# Fitting a minibinder to the acidic loops of a DUF1963 protein

This site on a DUF1963 domain-containing protein poses a mixed chemical problem. It is built mostly from loops, where acidic side chains lie among aromatic rings and exposed backbone groups. A binder has to cover the rings while offering partners to polar groups that would otherwise bond with water.

Target sequence: MQIGAPRGIHMRYRFTSYHPAGDAEAAVTDGTRLGGLPHWLEEPQWPVDPYEDDLAPFMGQFRVPAADGDRMVYLFAIGFSGEHATVVQPGGQVTESFETRASATGPTELGQVHLLRVEEEIDFSHVEQNLEPVEDEDPDDREERLEEVLSERRKDAAGSIRMNQLGGPDVVPVWLQGDDLPGDGWQLVAQFDSYQLPFEVNFGDSGVGYLFLSPDHKTAEFFYQSC

Starting minibinder, 93 residues: GRLEVKPGYAVVEINLRGGLARAFLSEELKKDKELAKKFMKFLKENGVLSYDVDESTKEKVLKLFPEAKEIPSDSPNVILVEIPVEEIKRKLR

The predicted pose of the binder on its target:
């Protein structure tokens, strides 16, 4: 099923996190979530904090659809280094330079699992690029049509450069500073507003974290931008 | 943008808003795992890396590493101190 309208319509998959009531921990095993423990698709590959010689705290996991089968991207924090480790399964690797242990359990940033509530929105920041051309339209008429489309943005946080969102084939990252795409073909998995997470993170001063999956679906990269 | 560490250096980031300090290591230093581990432990034991830092933490770093220097930061709430790896080697080997 295609997401969004045809031809160049960009979307946002903005999320909030919540702790589900009732039997939620028993119900959530293999999906995208924050906190709890990883659901390992293969043998566990828990990253070691190289400076503490202990397991790095788990932050969350993100299920990414792909034509050759879904991937799970696992994210871990490294204490005082500002580094983060990622693991990709199946068939993937840990972030280069990190050792792993075959432990299914370990420390976590958030003991209780938080699920994501996702809201789909049209990405109005790219509306002009997506506006269908009209034959013989003069520039003033095009500007007027553009203003009509943009008038709906009153209920949209289009001016915000901080957000939690999931990635997707129709998602353009919202960069806090400037375009910092890791390379051609890298996919946004998620981005994280440090003010809107259910646990403390340090992405610098008021930062936004970005998690990307490589084009070959074997590695991930995490970094942040800050004010 | 992302903090990039020049080759041959480490950077201590002191975040005054959150009271957290961290250290970012150049690739050269990260590959020297024993030295990197000693450096991070040394900073932690000397009260540089903690969750309760302030402006005085800059002075601690400069005393511990006299060749270190403050470098420009894009944020008024963040202090950056750059430390040469050669100084780290001399102090901690």
């Amino acid at each position: 099923m295609q997401i969004g309208a045809p031809r160049g319509i960009h979307m946002r998959y903005r999320f909030t996190s919540y702790h589900p009531a009732g039997d939620a921990e028993a119900a959530v095993t293999d999906g995208t979530r924050l906190g709890g423990l990883p659901h390992w698709l293969e043998e566990p590959q828990w990253p070691v904090d190289p400076y503490e010689d202990d397991l790095a705290p788990f932050m969350g996991q993100f299920r990414v659809p792909a034509a050759d089968g879904d991937r799970m991207v696992y994210l871990f924090a490294i204490g005082f280094s500002g580094e983060h480790a990622t693991v990709v399964q199946p068939g993937g690797q840990v972030t280069e330079s990190f050792e792993t242990r075959a432990s299914a359990t370990g420390p976590t940033e958030l003991g209780q699992v938080h699920l994501l509530r996702v809201e789909e929105e049209i990405d109005f920041s790219h509306v002009e690029q997506n506006l269908e051309p009209v034959e013989d339209e003069d520039p003033d008429d095009r500007e007027e049509r553009l203003e009509e489309v943009l008038s709906e943005r009153r209920k949209d946080a289009a001016g915000s450069i901080r957000m939690n969102q999931l990635g997707g084939p129709d998602v353009v990252p919202v960069w806090l500073q400037g375009d910092d795409l890791p390379g051609d073909g890298w996919q946004l998995v998620a981005q994280f507003d440090s003010y809107q997470l259910p646990f403390e993170v340090n992405f610098g001063d008021s930062g936004v974290g970005y998690l990307f999956l490589s084009p070959d679906h074997k590695t991930a990269e995490f970094f942040y931008q800050s004010c | 943008g992302r903090l990039e560490v020049k080759p041959g250096y480490a950077v201590v980031e002191i975040n005054l808003r959150g009271g957290l300090a961290r250290a970012f290591l150049s690739e050269e230093l990260k590959k020297d795992k024993e030295l990197a581990k000693k450096f991070m432990k040394f900073l932690k034991e000397n009260g540089v890396l903690s969750y309760d830092v302030d402006e005085s933490t800059k002075e601690k770093v400069l005393k511990l590493f006299p060749e270190a220097k403050e470098i420009p930061s894009d944020s008024p709430n963040v202090i950056l101190v750059e430390i040469p790896v050669e100084e780290i080697k001399r102090k901690l080997r």

All structures and binding effects described here come from calculation, not experiment. Each mutant is compared with the baseline, meaning the best design up to that point.

## The binder loop beside target D205

Replacing S with M at binder position 75 makes predicted affinity far lower. The serine hydrogen-bonds to target D205, whereas methionine rests against target C227. A nonpolar contact seems a poor exchange for a hydroxyl that satisfies a carboxylate, and S75 stays.

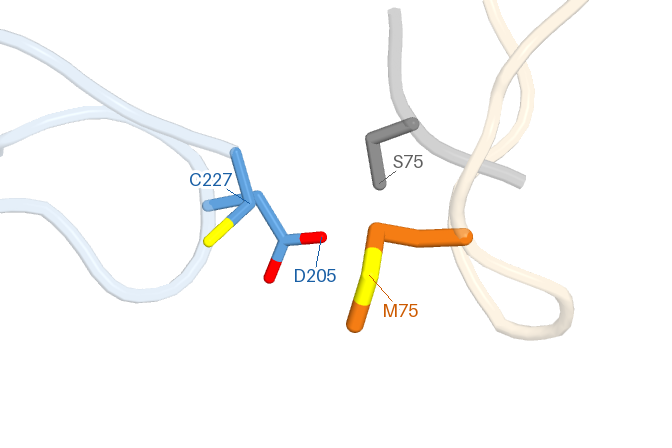
S to M at position 75, with the old side chain gray, the new one orange, and target D205 and C227 blue. Only one of the repeated predictions is pictured each time, with dashes for its possible hydrogen bonds; the description keeps to bonds found in a majority of the models.

## Around the target's F80 loop

The mutant with R to Q at position 22, on the binder's second strand, ranks better and becomes the baseline. Both side chains lie against target F80 and N202 and hydrogen-bond to Y224. Glutamine gives up packing with Y224 and bonds to the backbone of target G82 instead of that of N202. The shorter, neutral amide may fit these polar groups more comfortably.

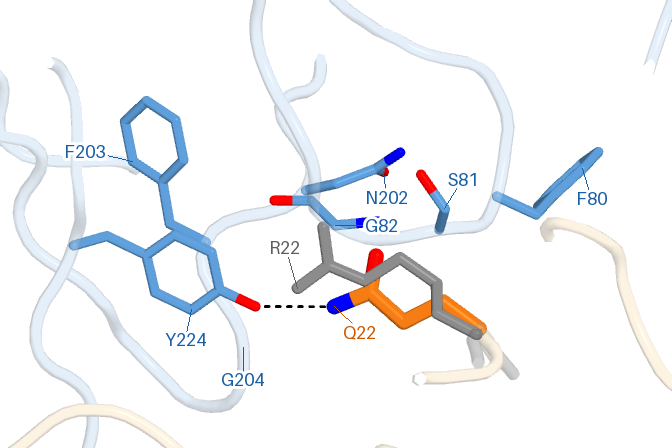
R to Q at position 22, among target F80, G82, N202 and Y224.

With K to I at position 30, in the first helix, the design is less likely to bind, by the model. Lysine forms a salt bridge with target E83, while isoleucine only grazes target Y51. A hydrogen bond from binder R17 to target S206 also disappears. The lost charge pair is the likely cost, and K30 stays.

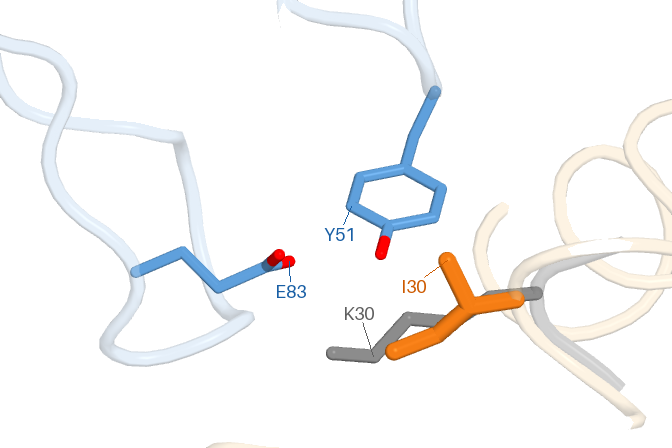
K to I at position 30, with target Y51 and E83.

Changing Q to W at position 22 lowers predicted affinity. Tryptophan still meets target F80 and N202 and reaches G204, but the hydrogen bonds to G82 and Y224 vanish, and binder L20 loses contact with target N202. Added bulk apparently cannot make up for the amide's bonds, so Q22 remains.

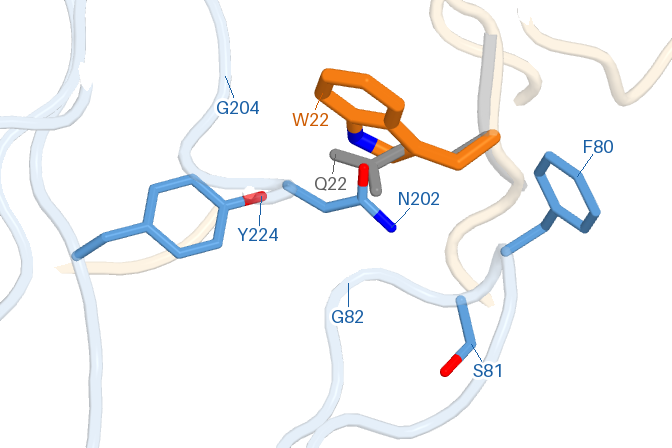
Q to W at position 22, with target F80, G82, N202, G204 and Y224.

## Facing the target loop from E200 to S206

The replacement of N with Y at position 77 ranks about the same and is not kept. In this binder loop, either residue only brushes target D205, so the ring seems to find nothing useful to cover.

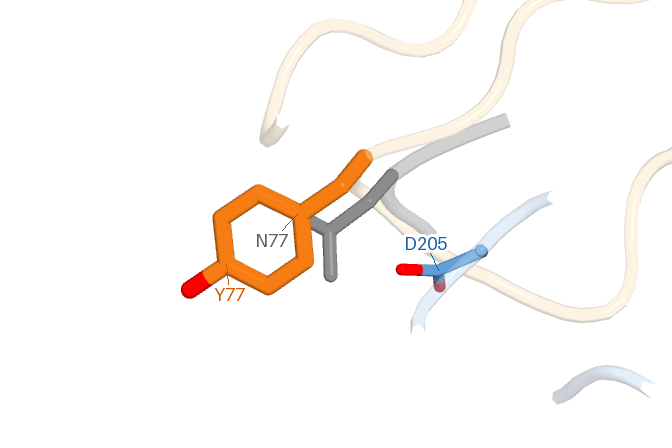
N to Y at position 77, beside target D205.

At the same position 77, N to D ranks worse, leaving asparagine in place. Aspartate has no lasting contact with the target, and binder Q22 loses its bond to the target G82 backbone. Since both neutral residues are tolerated, repulsion from target D205 is a reasonable inference.

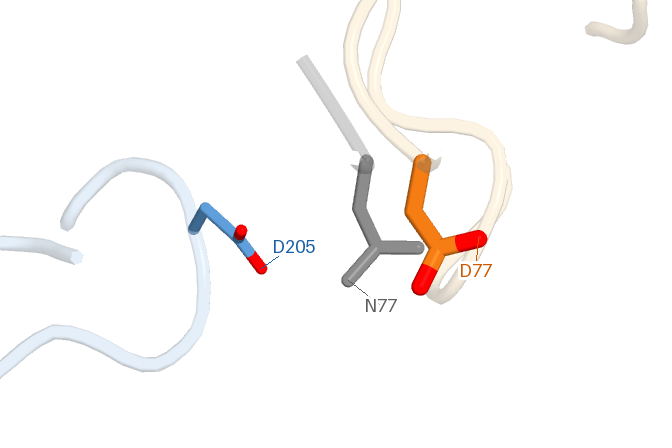
N to D at position 77, beside target D205.

A mutant carrying G to V at position 18 is more likely to bind, by the model, and is carried forward. The loop glycine has no steady partner, and valine makes only glancing contact with target E200. Nearby, binder N15 gains a hydrogen bond to target N202, while binder R17 loses its bond to target S206. Valine restricts the backbone more than glycine does, so it may help by shaping the loop.

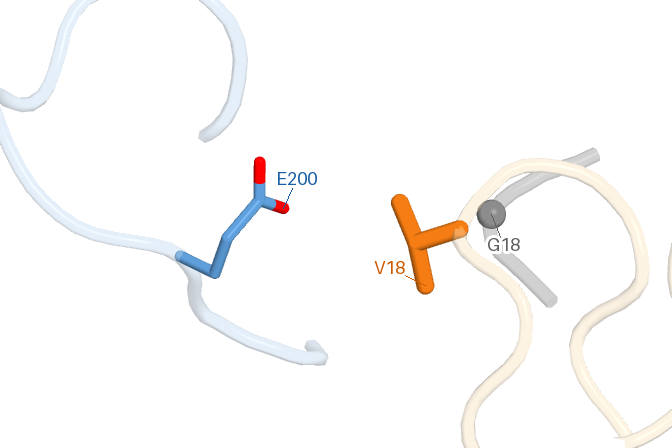
G to V at position 18, near target E200.

For Q to H at position 22, predicted affinity is lower, and glutamine again stays. Histidine lies against target F80, S81, G82 and N202, and binder L20 gains contact with F80, but the hydrogen bond to target Y224 is gone. Arginine and glutamine make that bond and neither ring does, which suggests that a flexible polar side chain reaches it more easily.

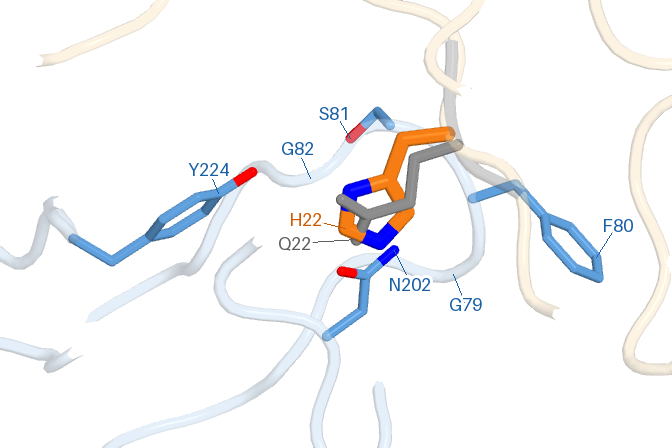
Q to H at position 22, with target F80, S81, G82, N202 and Y224.

## The second helix and the amino terminus

Replacing K with I at position 37 gives a mutant that ranks worse and is set aside. This second-helix lysine both lies against target Y51 and forms a salt bridge with target D53. Isoleucine merely skims target P50 and Y51. Lysine probably suits the spot because it offers a long hydrocarbon stem for the ring and a charged tip for the acid.

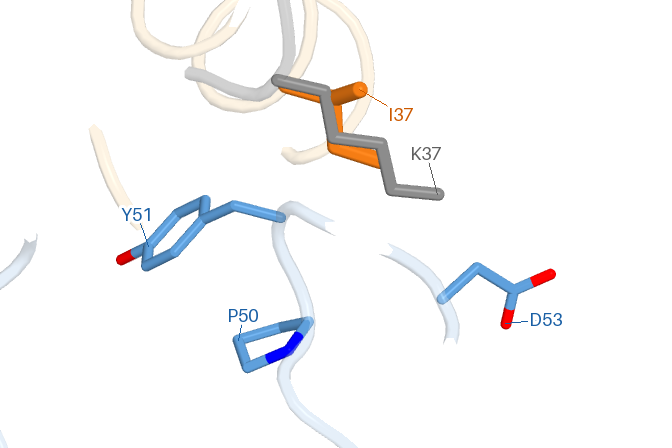
K to I at position 37, with target P50, Y51 and D53.

Predicted affinity is essentially unchanged by G to K at position 1. Glycine has faint contacts with target Q177 and S226, and lysine has similarly faint ones with D180 and Q225. The added charge forms no salt bridge, and the baseline keeps G1.

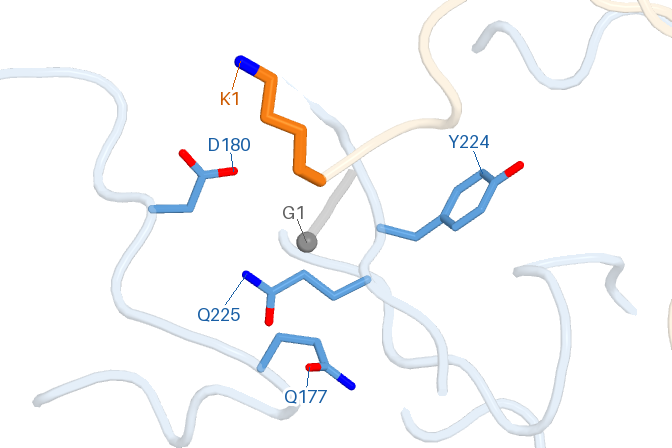
G to K at position 1, with target Q177, D180, Y224 and Q225.

## The binder strands over target N202

Changing L to Q at position 20 raises predicted affinity, and this mutant becomes the baseline. Both second-strand residues sit against target N202, and the gain in contact comes from binder R17, which now lies along target D205. An amide may suit these polar surroundings better than leucine, though no new hydrogen bond appears and the contacts explain the result only partly.

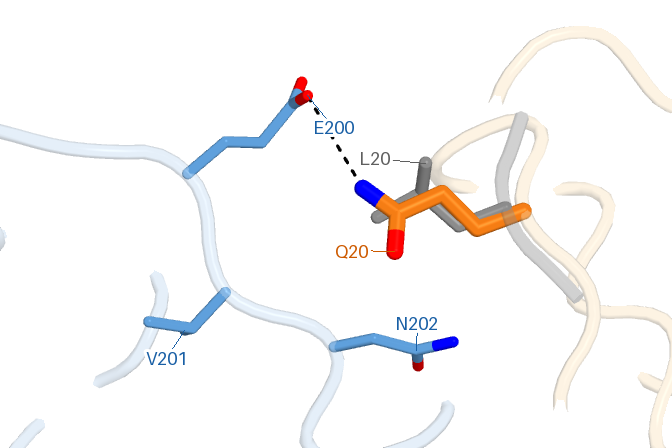
L to Q at position 20, with target E200, V201 and N202.

With N to R at position 15, the design is far less likely to bind, by the model. On the first strand, asparagine hydrogen-bonds to target N202 and the G204 backbone. Arginine keeps the N202 bond but only presses against G204 and D205. Binder Q20 and Q22 both lose their packing with N202, and Q22 loses its bond to target G82. The long side chain appears to disturb a whole network, so N15 stays.

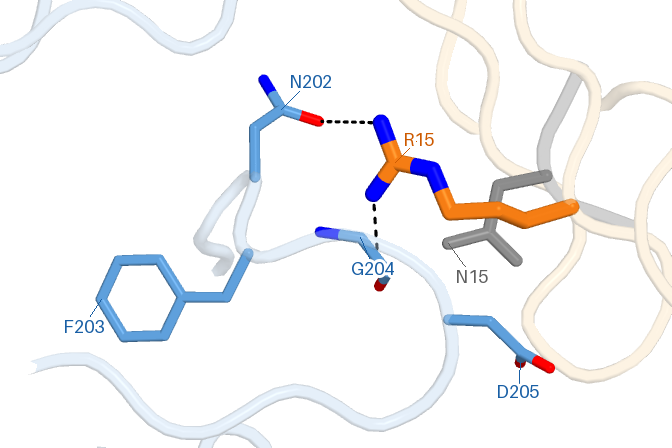
N to R at position 15, with target N202, G204 and D205.

## Around the target's aromatic side chains

The mutant with L to Y at position 49 ranks worse and is dropped. Either loop residue contacts target F80, but with tyrosine here the binder's own Y51 no longer does. Binder R2 gains contact with target D180, evidently without compensating. The larger ring may crowd its neighbor away from F80.

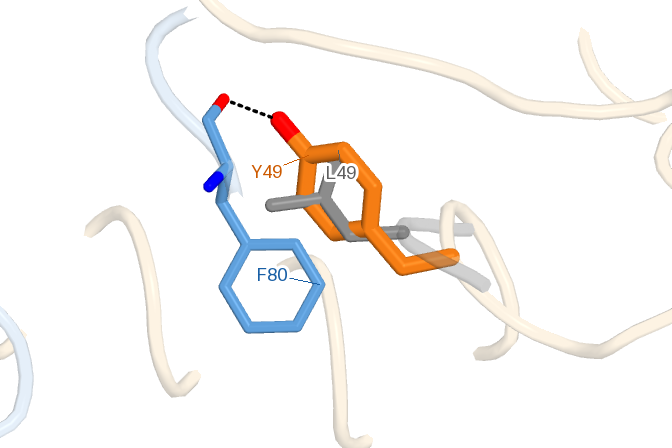
L to Y at position 49, beside target F80.

After R to K at position 2, the design is about as likely to bind, by the model, and R2 is retained. Arginine forms salt bridges with target D180 and E221 and rests on F223, whereas lysine scarcely reaches D180. The contacts do not explain why losing them costs so little.

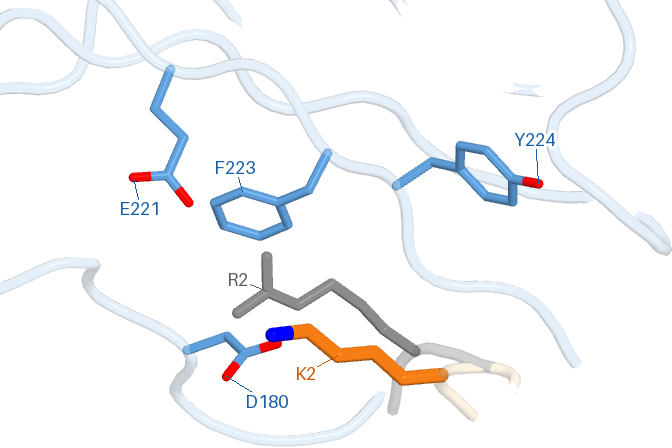
R to K at position 2, with target D180, E221 and F223.

Replacing G with F at position 1 leaves predicted affinity about level, so glycine stays. Both residues lightly touch target Q177, Q225 and S226, and phenylalanine adds only a brush with Y224. Like lysine, it seems to find no firm seat at the end of the chain.

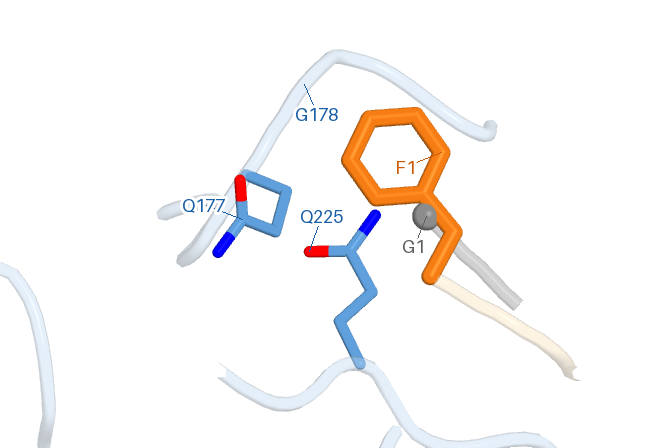
G to F at position 1, with target Q177, G178 and Q225.

The mutant with F to L at position 24 ranks on a par with the baseline and is not adopted. Both second-strand side chains make only marginal contact with target S81, G82 and Y224, so the ring probably contributes little to the interface.

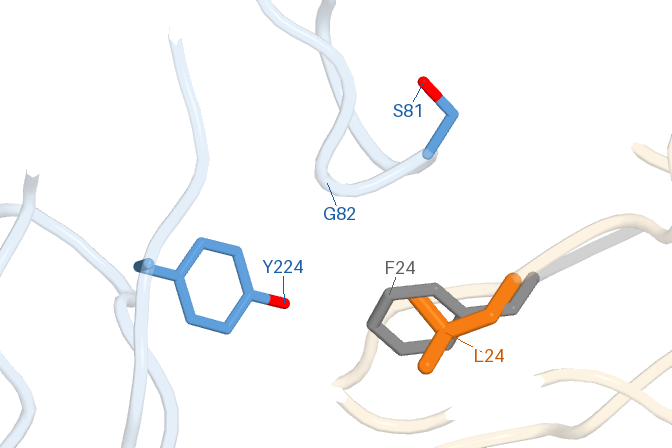
F to L at position 24, with target S81, G82 and Y224.

## The whole interface

The best design carries R to Q at position 22, G to V at position 18 and L to Q at position 20. It ranks far better than the starting design, and its interface is predicted with confidence.

Final sequence: GRLEVKPGYAVVEINLRVGQAQAFLSEELKKDKELAKKFMKFLKENGVLSYDVDESTKEKVLKLFPEAKEIPSDSPNVILVEIPVEEIKRKLR

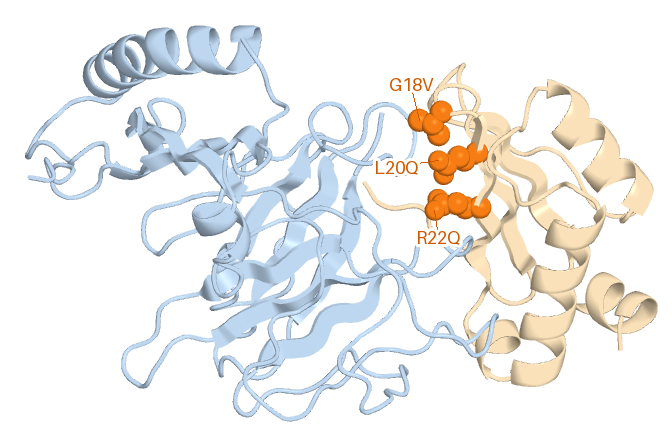
The final complex, with the target pale blue, the binder pale orange, and side chains that differ from the start as orange spheres.

The predictions favor compact, neutral polar side chains around target N202 and D205. Binder N15 bonds to target N202 and G204, binder Q22 links target G82 and Y224, and binder S75 bonds to D205. Valine at position 18 and glutamine at 20 are also favored. In the final complex both rest against target N202, while neighboring binder R17 engages target Y195 and D205.

On the helices, the predictions favor lysines at positions 30 and 37, paired with target E83 and D53. Against target F80, leucine at position 49 is preferred to tyrosine. Binder M40 also covers F80 and binder A23 pairs with its backbone, though neither is tested by replacement.

The changes to avoid are long side chains at binder positions 15 and 75, rings at 22, a negative charge at 77, and isoleucine in place of the paired lysines. The replacements tried at positions 1, 2 and 24 make little predicted difference. Although the site is acidic, the predictions reward positive charge only in particular places, and elsewhere favor side chains sized to preserve its hydrogen bonds.